An aspartate sits between a tryptophan-proline pair and a leucine-proline pair in a surface loop of the target, a response regulatory domain-containing protein from Methylobacterium. This loop and the neighbouring helices form the site for an antibody Fv. All structures and outcomes here are computed rather than measured, so read every effect on binding as a prediction.

Target sequence: MLDGRRVLIVEDEALVALELTEIVTGSNAHAVGPARTNREALALIDLEEIDVAILDLNLADGEATPTAECLIGKGVPVLICTGGVLPRAMRLMWPDLPILRKPLNPDRLVEALGALCAEPVGGGRM

Starting Fv: VH: QVQLQQSGPRLVRPSQTLSLTCAISGDSIRSVRYVWSWIRQSPSRGLEWLGRTYYLVEWKDDYAVSVKSRITVNPDTSRNQFTLQLNSVTPEDTALYYCARFPASFVRNRDRVYYWGQGTLVTVSS VL: QSALTQPASVSGSPGQSITISCTGTSSDTRGMNHVSWYQQHPDKAPKVLLYEVNKRPSGVSSRFSGSKSGNTASLTISGLQAEDQADYHCSSYADEDVLVFGGGTKLTVL

Structure prediction before any mutation:
Amino acid sequence: MLDGRRVLIVEDEALVALELTEIVTGSNAHAVGPARTNREALALIDLEEIDVAILDLNLADGEATPTAECLIGKGVPVLICTGGVLPRAMRLMWPDLPILRKPLNPDRLVEALGALCAEPVGGGRM
Amino acid sequence: QVQLQQSGPRLVRPSQTLSLTCAISGDSIRSVRYVWSWIRQSPSRGLEWLGRTYYLVEWKDDYAVSVKSRITVNPDTSRNQFTLQLNSVTPEDTALYYCARFPASFVRNRDRVYYWGQGTLVTVSS
Amino acid sequence: QSALTQPASVSGSPGQSITISCTGTSSDTRGMNHVSWYQQHPDKAPKVLLYEVNKRPSGVSSRFSGSKSGNTASLTISGLQAEDQADYHCSSYADEDVLVFGGGTKLTVL
Repeated sequence: MLDGRRVLIVEDEALVALELTEIVTGSNAHAVGPARTNREALALIDLEEIDVAILDLNLADGEATPTAECLIGKGVPVLICTGGVLPRAMRLMWPDLPILRKPLNPDRLVEALGALCAEPVGGGRM
Repeated sequence: QVQLQQSGPRLVRPSQTLSLTCAISGDSIRSVRYVWSWIRQSPSRGLEWLGRTYYLVEWKDDYAVSVKSRITVNPDTSRNQFTLQLNSVTPEDTALYYCARFPASFVRNRDRVYYWGQGTLVTVSS
Repeated sequence: QSALTQPASVSGSPGQSITISCTGTSSDTRGMNHVSWYQQHPDKAPKVLLYEVNKRPSGVSSRFSGSKSGNTASLTISGLQAEDQADYHCSSYADEDVLVFGGGTKLTVL
């Protein structure tokens, strides 16, 4: 399902980012990043082809809203992985973003990413 | 092509439960790109969003504040349908009820297709 | 009063342009970035005309256009036609209610 896909990982906690990278590469997908900040994520989005993104809500440089906005604007599917709730800004803009709660189940993660890649979201790959 | 076919009683007595069903053809209720909604319409209140259910790796629902204590929206994946149950109805619940498939907020332009059921006029009276 | 305010009615003649407003009351205008517009003919379900303020789904005429300024969104119908006579509704996202609708506007084509 993820075979050959390019998965952006946006997560500021190193052990979580490593875990996500291992899950993604274990599914024969390509991990892009990880990015720890909105600034790093936006740079990668400009430079790389991305099929789907895993996004934490809080990054080293603040809430992940700018990264989510860029990805959604480009038609890149986004999966929120968080221990918390969507901030008000995101609830007002995207009240139905796909969310997986931490702690992550690898099988659920792969299933969710695969489903997001399989259905068209608008322009772009997939 | 997607179709939403509504069924359920047209007359409900006060204090009882209003129950409506929306059968889906041409699509799967387990889509991560669409949300399955109930909306009602009356001359005095106009259109009112009541609630929704949608799937990722787990079912989620959201309900309007005004009905949150009385409403349940239930998916049924084996029959590819979803239901509205509104408890303790009063004459103010008399309305034309629609089910609908709305694109999720993150779905891009060419994939944003809206489908509505045919509508069911439900009268709540003695 | 609805969370979104629309005029109760508007009218126009064939070939003219008309505009219908939709005004929210929240100081946080971000929900209005997701204003949608719906057309509803008698005895029919609503049909979406615009989403995200000004974007048209496939199959919707370019005569329908949208804009937003602050907390007010506008639907403009250019080249008015008899079949445009209908009710028009707006919606936006809201925090706790998720989705709210305006009270609706009846358009009469003279």

Numbering runs sequentially along each chain, without an antibody scheme. Each candidate is built from the parent, the best design so far, and compared with it.

Problem 1. Heavy-chain R33, in CDR-H1, forms a salt bridge with target E119, hydrogen-bonds to the L116 backbone and touches P120. Heavy-chain S105, in CDR-H3, rests against target W94 and hydrogen-bonds to the loop aspartate, D96. What do R33K and S105I do together?

Solution. Predicted binding is much weaker. The model cannot place this candidate reliably, so its contacts are unknown. Isoleucine lacks serine's hydroxyl and may crowd the loop, but the two effects cannot be separated.

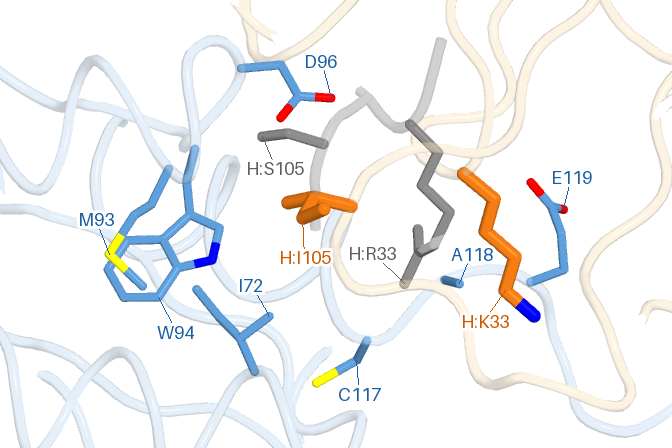
Heavy-chain S105I and R33K appear with old side chains in gray, new ones in orange, and target I72, M93, W94, D96 and E119 among the residues in blue. These views use one predicted model apiece and draw its polar contacts as dashes; only those that persist from model to model count as bonds in the text.

Problem 2. Heavy-chain V35, in CDR-H1, grazes target D96, while heavy-chain E58, in CDR-H2, pairs with the charge of target R108. How does a candidate with V35R and E58Q fare?

Solution. The modelled interface deteriorates sharply. The new arginine forms a salt bridge and a hydrogen bond with target D96, but heavy-chain Y54 loses its contact there. The glutamine makes only a hydrogen bond to target R108. Crowding around the aspartate, or the lost charge pair, may outweigh the gains.

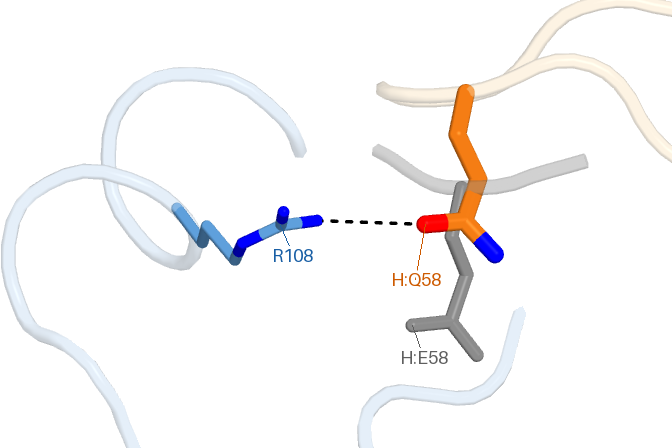
Heavy-chain E58Q is shown with target R108.

Problem 3. Heavy-chain R33 engages target L116, E119 and P120, and heavy-chain S105 engages target W94 and D96. What follows from R33G and S105R?

Solution. The pair is predicted to impair binding severely, and no dependable bound arrangement emerges. A long arginine may not fit where serine sits, though glycine also removes a contacting side chain.

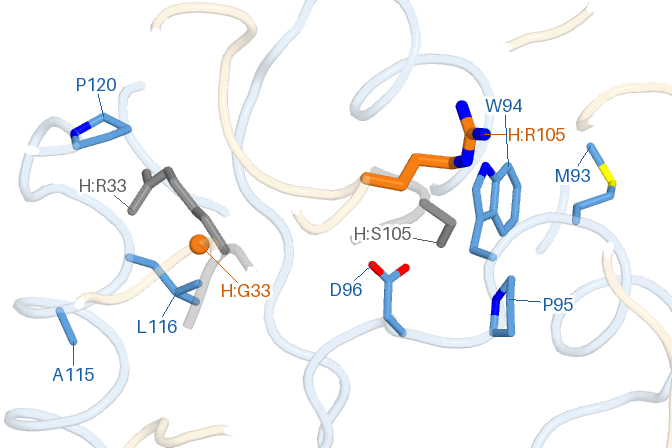
Heavy-chain S105R and R33G are shown with target M93 through D96, A115, L116 and P120.

Problem 4. In CDR-L3, light-chain Y93 lies against target L92, M93 and P95, and light-chain V98 touches the same proline. What happens when light-chain Y93N and V98Q accompany heavy-chain R33E, opposite target E119?

Solution. Predicted binding is essentially unchanged, and the parent stays. The glutamate faces the like charge of target E119, the glutamine has no stable contact, and salt bridges to target D96 and R91 disappear. The asparagine gains a hydrogen bond to the target L92 backbone, which may partly compensate. Heavy-chain R33 thus seems dispensable, casting suspicion on the serine replacements in the earlier candidates.

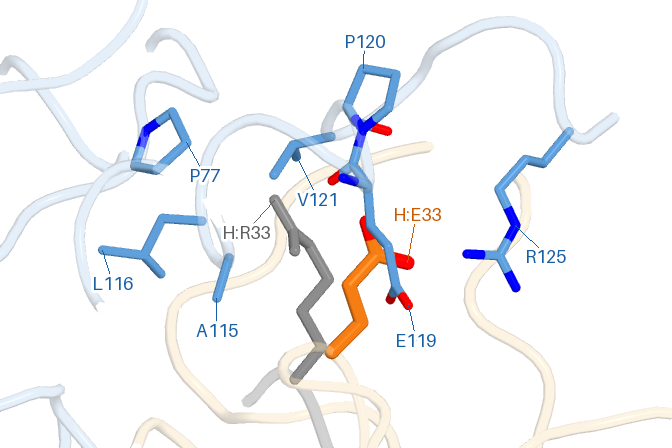
Heavy-chain R33E is shown with target residues including A115, L116, E119 and P120.

Problem 5. A candidate combines heavy-chain R33N and V107N with light-chain G31F. The arginine pairs with target E119, the CDR-H3 valine has no lasting contact, and the CDR-L1 glycine just brushes target L92. What is the effect?

Solution. These replacements are predicted to weaken binding. Heavy-chain N33 hydrogen-bonds to target E119, and the phenylalanine settles on target L92. However, light-chain D28 and Y93 both lose contact with that leucine, suggesting that the added ring displaces existing packing.

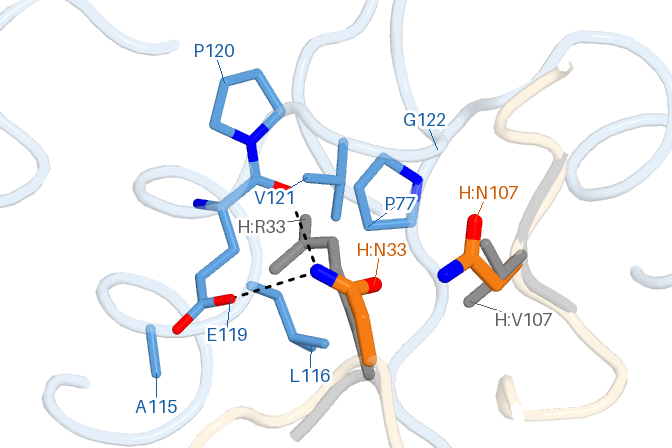
Heavy-chain R33N and V107N are shown with target P77, A115, L116 and E119 through G122.

Problem 6. Heavy-chain R52, in CDR-H2, forms a salt bridge with target D96 and hydrogen-bonds to the P95 backbone. Heavy-chain V35 and light-chain G31 skim target D96 and L92, respectively. What do heavy-chain V35L and R52G do alongside light-chain G31A?

Solution. Predicted binding is weaker. Neither new heavy-chain residue holds a target contact, and the alanine still only skims target L92. Removing an arginine that complements both the loop's charge and its backbone is a plausible cause, though it is not isolated.

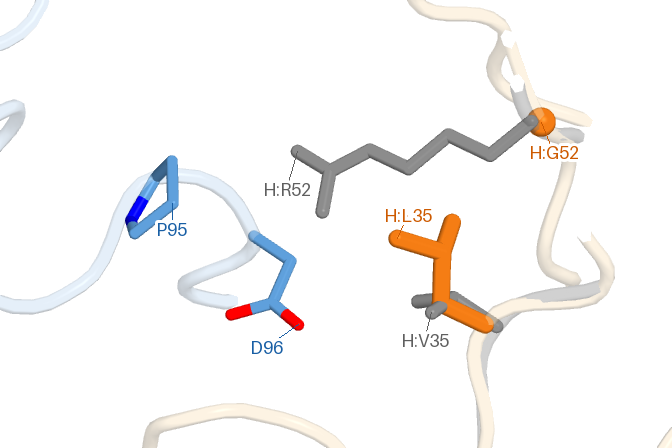
Heavy-chain R52G and V35L are shown with target P95 and D96.

Problem 7. Heavy-chain Y54, in CDR-H2, leans on target D96. Light-chain R30, in CDR-L1, touches target A89 and L92 and lies near target R88. How do Y54L and R30V change matters?

Solution. The modelled interface improves, and this candidate becomes the parent. The leucine still meets target D96, while the valine only grazes target L92. Relief of repulsion between the two arginines may explain the gain, even though light-chain D28 loses its salt bridge to target R88. Neither replacement is tested alone.

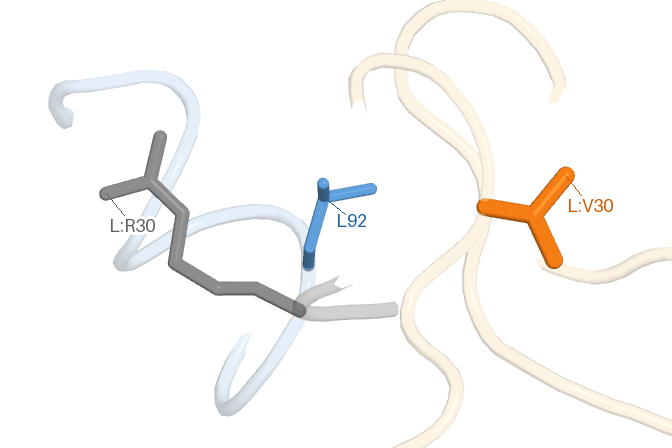
Light-chain R30V is shown near target L92, with the old binder superimposed on the new pose.

Problem 8. Heavy-chain S105 contacts target W94 and D96, and light-chain V30 lightly touches target L92. What comes of S105Y with V30E?

Solution. The pair is predicted to diminish binding greatly. The glutamate forms a salt bridge with target R88, and the tyrosine reaches target I72, D96, L97, P98 and the V78 backbone. But the Fv shifts: heavy-chain R52 loses its salt bridge, and heavy-chain F106 leaves target I72. The tyrosine probably competes for its neighbour's space, consistent with a need for a small residue here.

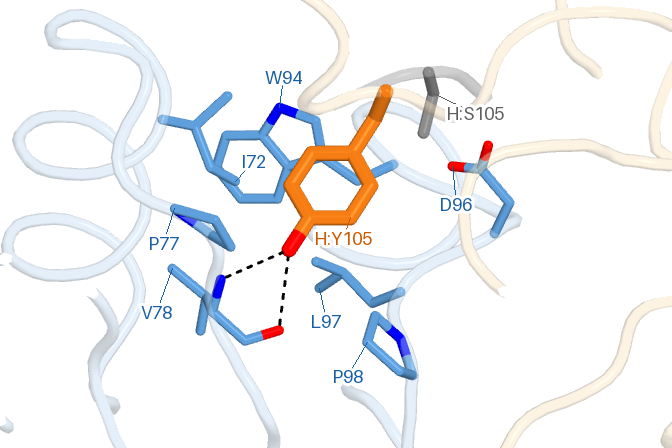
Heavy-chain S105Y is shown with target I72, P77, V78, W94 and D96 through P98.

Problem 9. In the parent, heavy-chain V32 of CDR-H1 nestles against target A115, L116 and E119, while light-chain A94 of CDR-L3 scarcely reaches target L92. What do V32H and A94I do?

Solution. Predicted binding is far weaker. The histidine loses target A115 but keeps the other contacts, and the isoleucine adds none. A compact valine may suit this helix end better, but the contacts hardly explain so large a change.

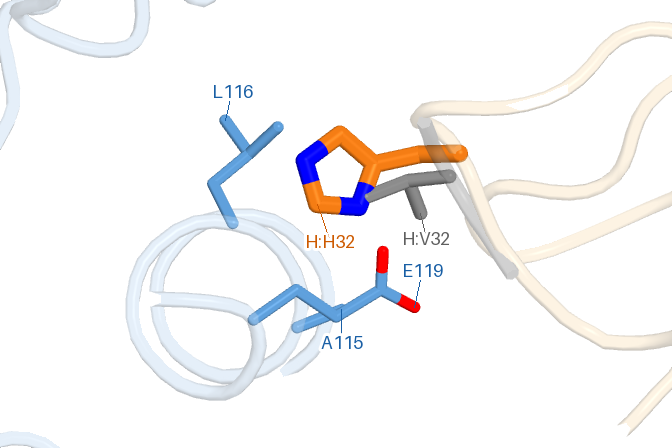
Heavy-chain V32H is shown with target A115, L116 and E119.

Problem 10. In CDR-H3, heavy-chain F106 sits against target I72, D96, L97 and P98, while heavy-chain N109 has no stable contact. Heavy-chain V32 meets target A115, L116 and E119. How does the combination V32F, F106L and N109S fare?

Solution. The modelled interface deteriorates. The new phenylalanine trades target A115 for V121, and the serine stays free. The leucine touches target I72, W94 and V121 but gives up D96 through P98, a stretch that may need a broad aromatic face.

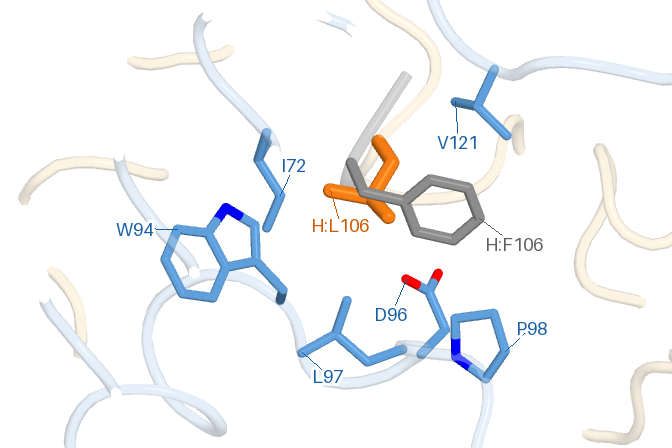
Heavy-chain F106L is shown with target I72, W94, D96 through P98 and V121.

Problem 11. Heavy-chain V35 now rests on target D96, which heavy-chain A104 of CDR-H3 only brushes. What is the effect of V35I with A104N?

Solution. They are predicted to weaken binding markedly. Both positions keep similar contacts, yet the Fv moves, gaining polar contacts to target E111 while heavy-chain R52 loses its hydrogen bond to target P95 and its packing against D96. There may be little spare room around the aspartate.

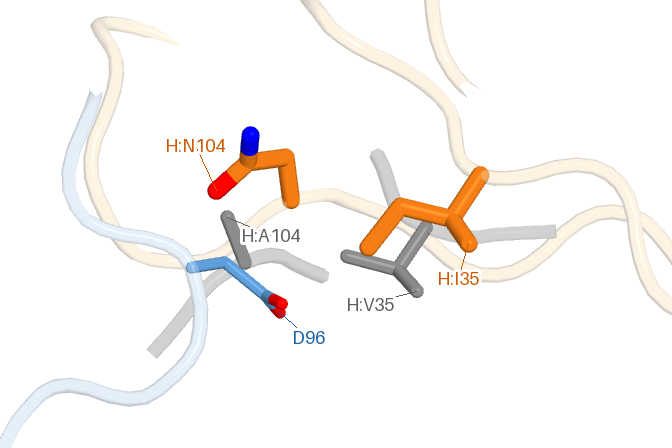
Heavy-chain V35I and A104N are shown with target D96.

Problem 12. Heavy-chain L56, in CDR-H2, lies among target P98, A112 and L116. Light-chain D95, in CDR-L3, forms a salt bridge with target R91. What happens with L56W and D95F?

Solution. The replacements are predicted to impair binding. The tryptophan adds target L79, and the phenylalanine lies against target R88 and R91, hydrogen-bonding to the latter through its own backbone. The salt bridge is gone, and heavy-chain L54 and V57 each lose a contact. The extra hydrophobic surface apparently fails to repay these losses.

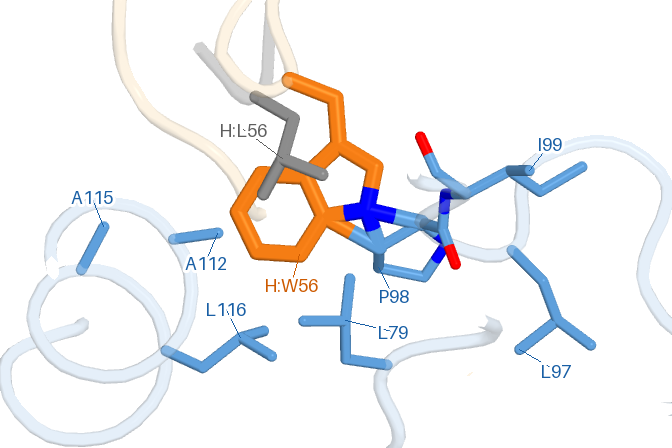
Heavy-chain L56W is shown with target residues including L79, P98, A112 and L116.

Problem 13. Light-chain V30 skims target L92, and light-chain Y93 covers target L92, M93 and P95. What do V30W and Y93M bring?

Solution. Predicted binding is weaker than the parent's. The tryptophan spreads over target A89, L92 and M93, while the methionine keeps only target L92 and P95. The tryptophan may be too bulky, or a flexible methionine may substitute poorly for tyrosine. The contacts do not settle which.

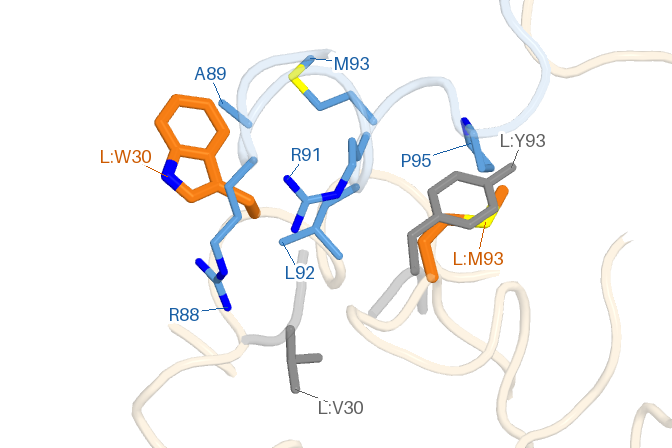
Light-chain Y93M and V30W are shown with target R88, A89, R91 through M93 and P95.

Problem 14. Heavy-chain V32 contacts target A115, L116 and E119, and heavy-chain A104 just reaches target D96. How does a candidate with V32G and A104N compare?

Solution. The modelled interface deteriorates badly. Glycine keeps none of valine's contacts, the asparagine presses on target D96, and the Fv shifts, with heavy-chain V35 and R52 no longer packed against that aspartate. Both A104N candidates move, which suggests crowding, although each carries another replacement.

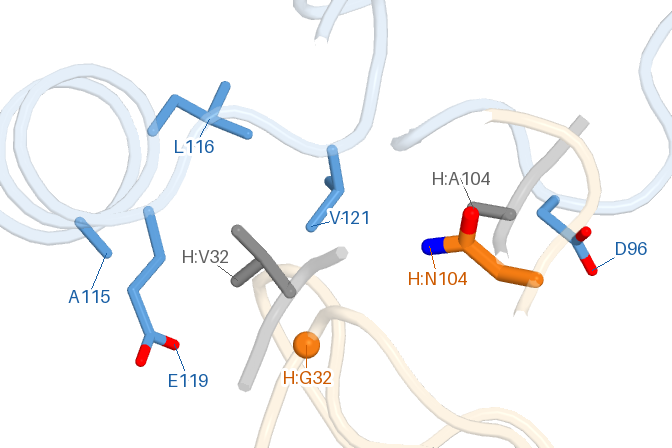
Heavy-chain V32G and A104N are shown with target D96, A115, L116, E119 and V121.

Problem 15. Heavy-chain F106 contacts target I72 and D96 through P98, whereas heavy-chain V113, also in CDR-H3, has no consistent target partner. What results from F106W with V113H?

Solution. The pair is predicted to boost binding, and both replacements pass into the parent. The tryptophan packs against target I72, L97, P98 and now L116, and hydrogen-bonds to the D96 backbone. Heavy-chain R33 gains hydrogen bonds to the backbone of target L116 and A118. Because the histidine makes no stable contact, the indole, with its larger face and NH donor, is the likelier contributor.

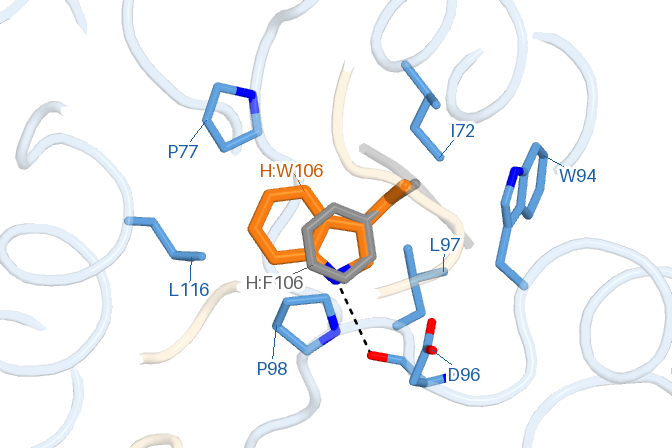
Heavy-chain F106W is shown with target I72, P77, W94, D96 through P98 and L116.

Problem 16. Heavy-chain L54 now only grazes target D96. Heavy-chain W59 in CDR-H2 and R112 in CDR-H3 have no regular target contact. What do L54Y, W59F and R112K do?

Solution. Predicted binding is stronger, and all three are kept. The restored tyrosine rests on target D96, while the other two residues remain unengaged. Heavy-chain L56 and W106 gain packing against target L116 and D96, respectively, and heavy-chain R108 forms a salt bridge with target E119. Tyrosine's longer reach may help, though indirect effects of the other replacements remain possible.

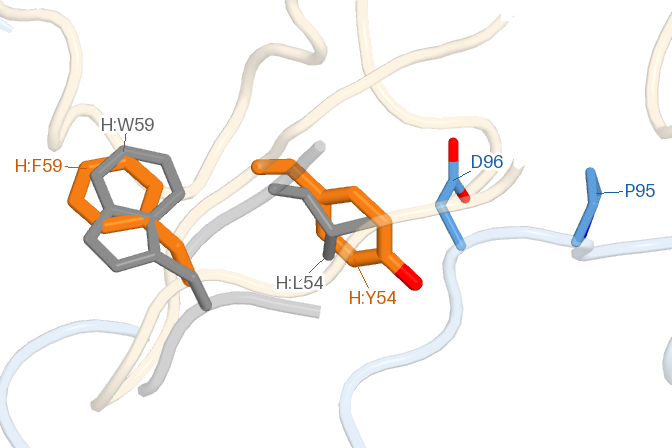
Heavy-chain L54Y and W59F are shown with target P95 and D96.

This candidate is the best overall, with a confidently modelled interface and predicted binding far stronger than the start's. It carries light-chain R30V and heavy-chain W59F, F106W, R112K and V113H.

Final Fv: VH: QVQLQQSGPRLVRPSQTLSLTCAISGDSIRSVRYVWSWIRQSPSRGLEWLGRTYYLVEFKDDYAVSVKSRITVNPDTSRNQFTLQLNSVTPEDTALYYCARFPASWVRNRDKHYYWGQGTLVTVSS VL: QSALTQPASVSGSPGQSITISCTGTSSDTVGMNHVSWYQQHPDKAPKVLLYEVNKRPSGVSSRFSGSKSGNTASLTISGLQAEDQADYHCSSYADEDVLVFGGGTKLTVL

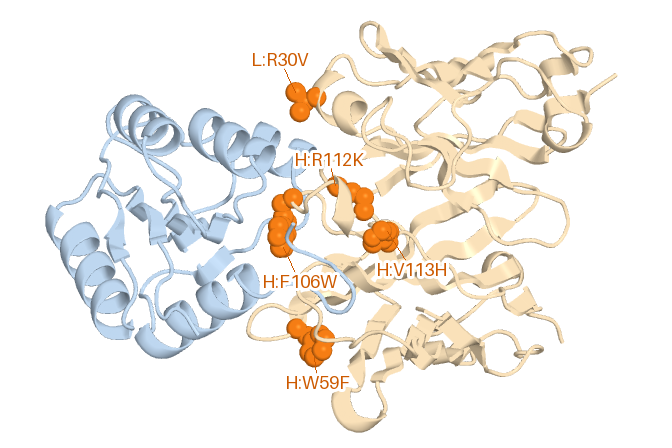
The final complex shows the target in pale blue and the binder in pale orange, with side chains that differ from the start as orange spheres.

The predictions favor a binder fitted closely around target D96, although every inference rests on combined replacements. On the heavy chain, that means small, hydrogen-bonding S105, broad aromatic W106, R52 reaching the target P95 backbone, and Y54 and V35 lying against the aspartate. Modest hydrophobic side chains at heavy-chain V32, L56 and V57 suit the nearby helix, with acidic heavy-chain E58 opposite target R108.

On the light chain, the predictions favor Y93 and H34 around target M93, acidic D95 facing target R88 and R91, and a small neutral residue at position 30. They argue against enlarging heavy-chain V35, A104 or S105, stripping the side chain from heavy-chain V32 or R52, and adding bulky rings that gain contacts at the expense of their neighbours.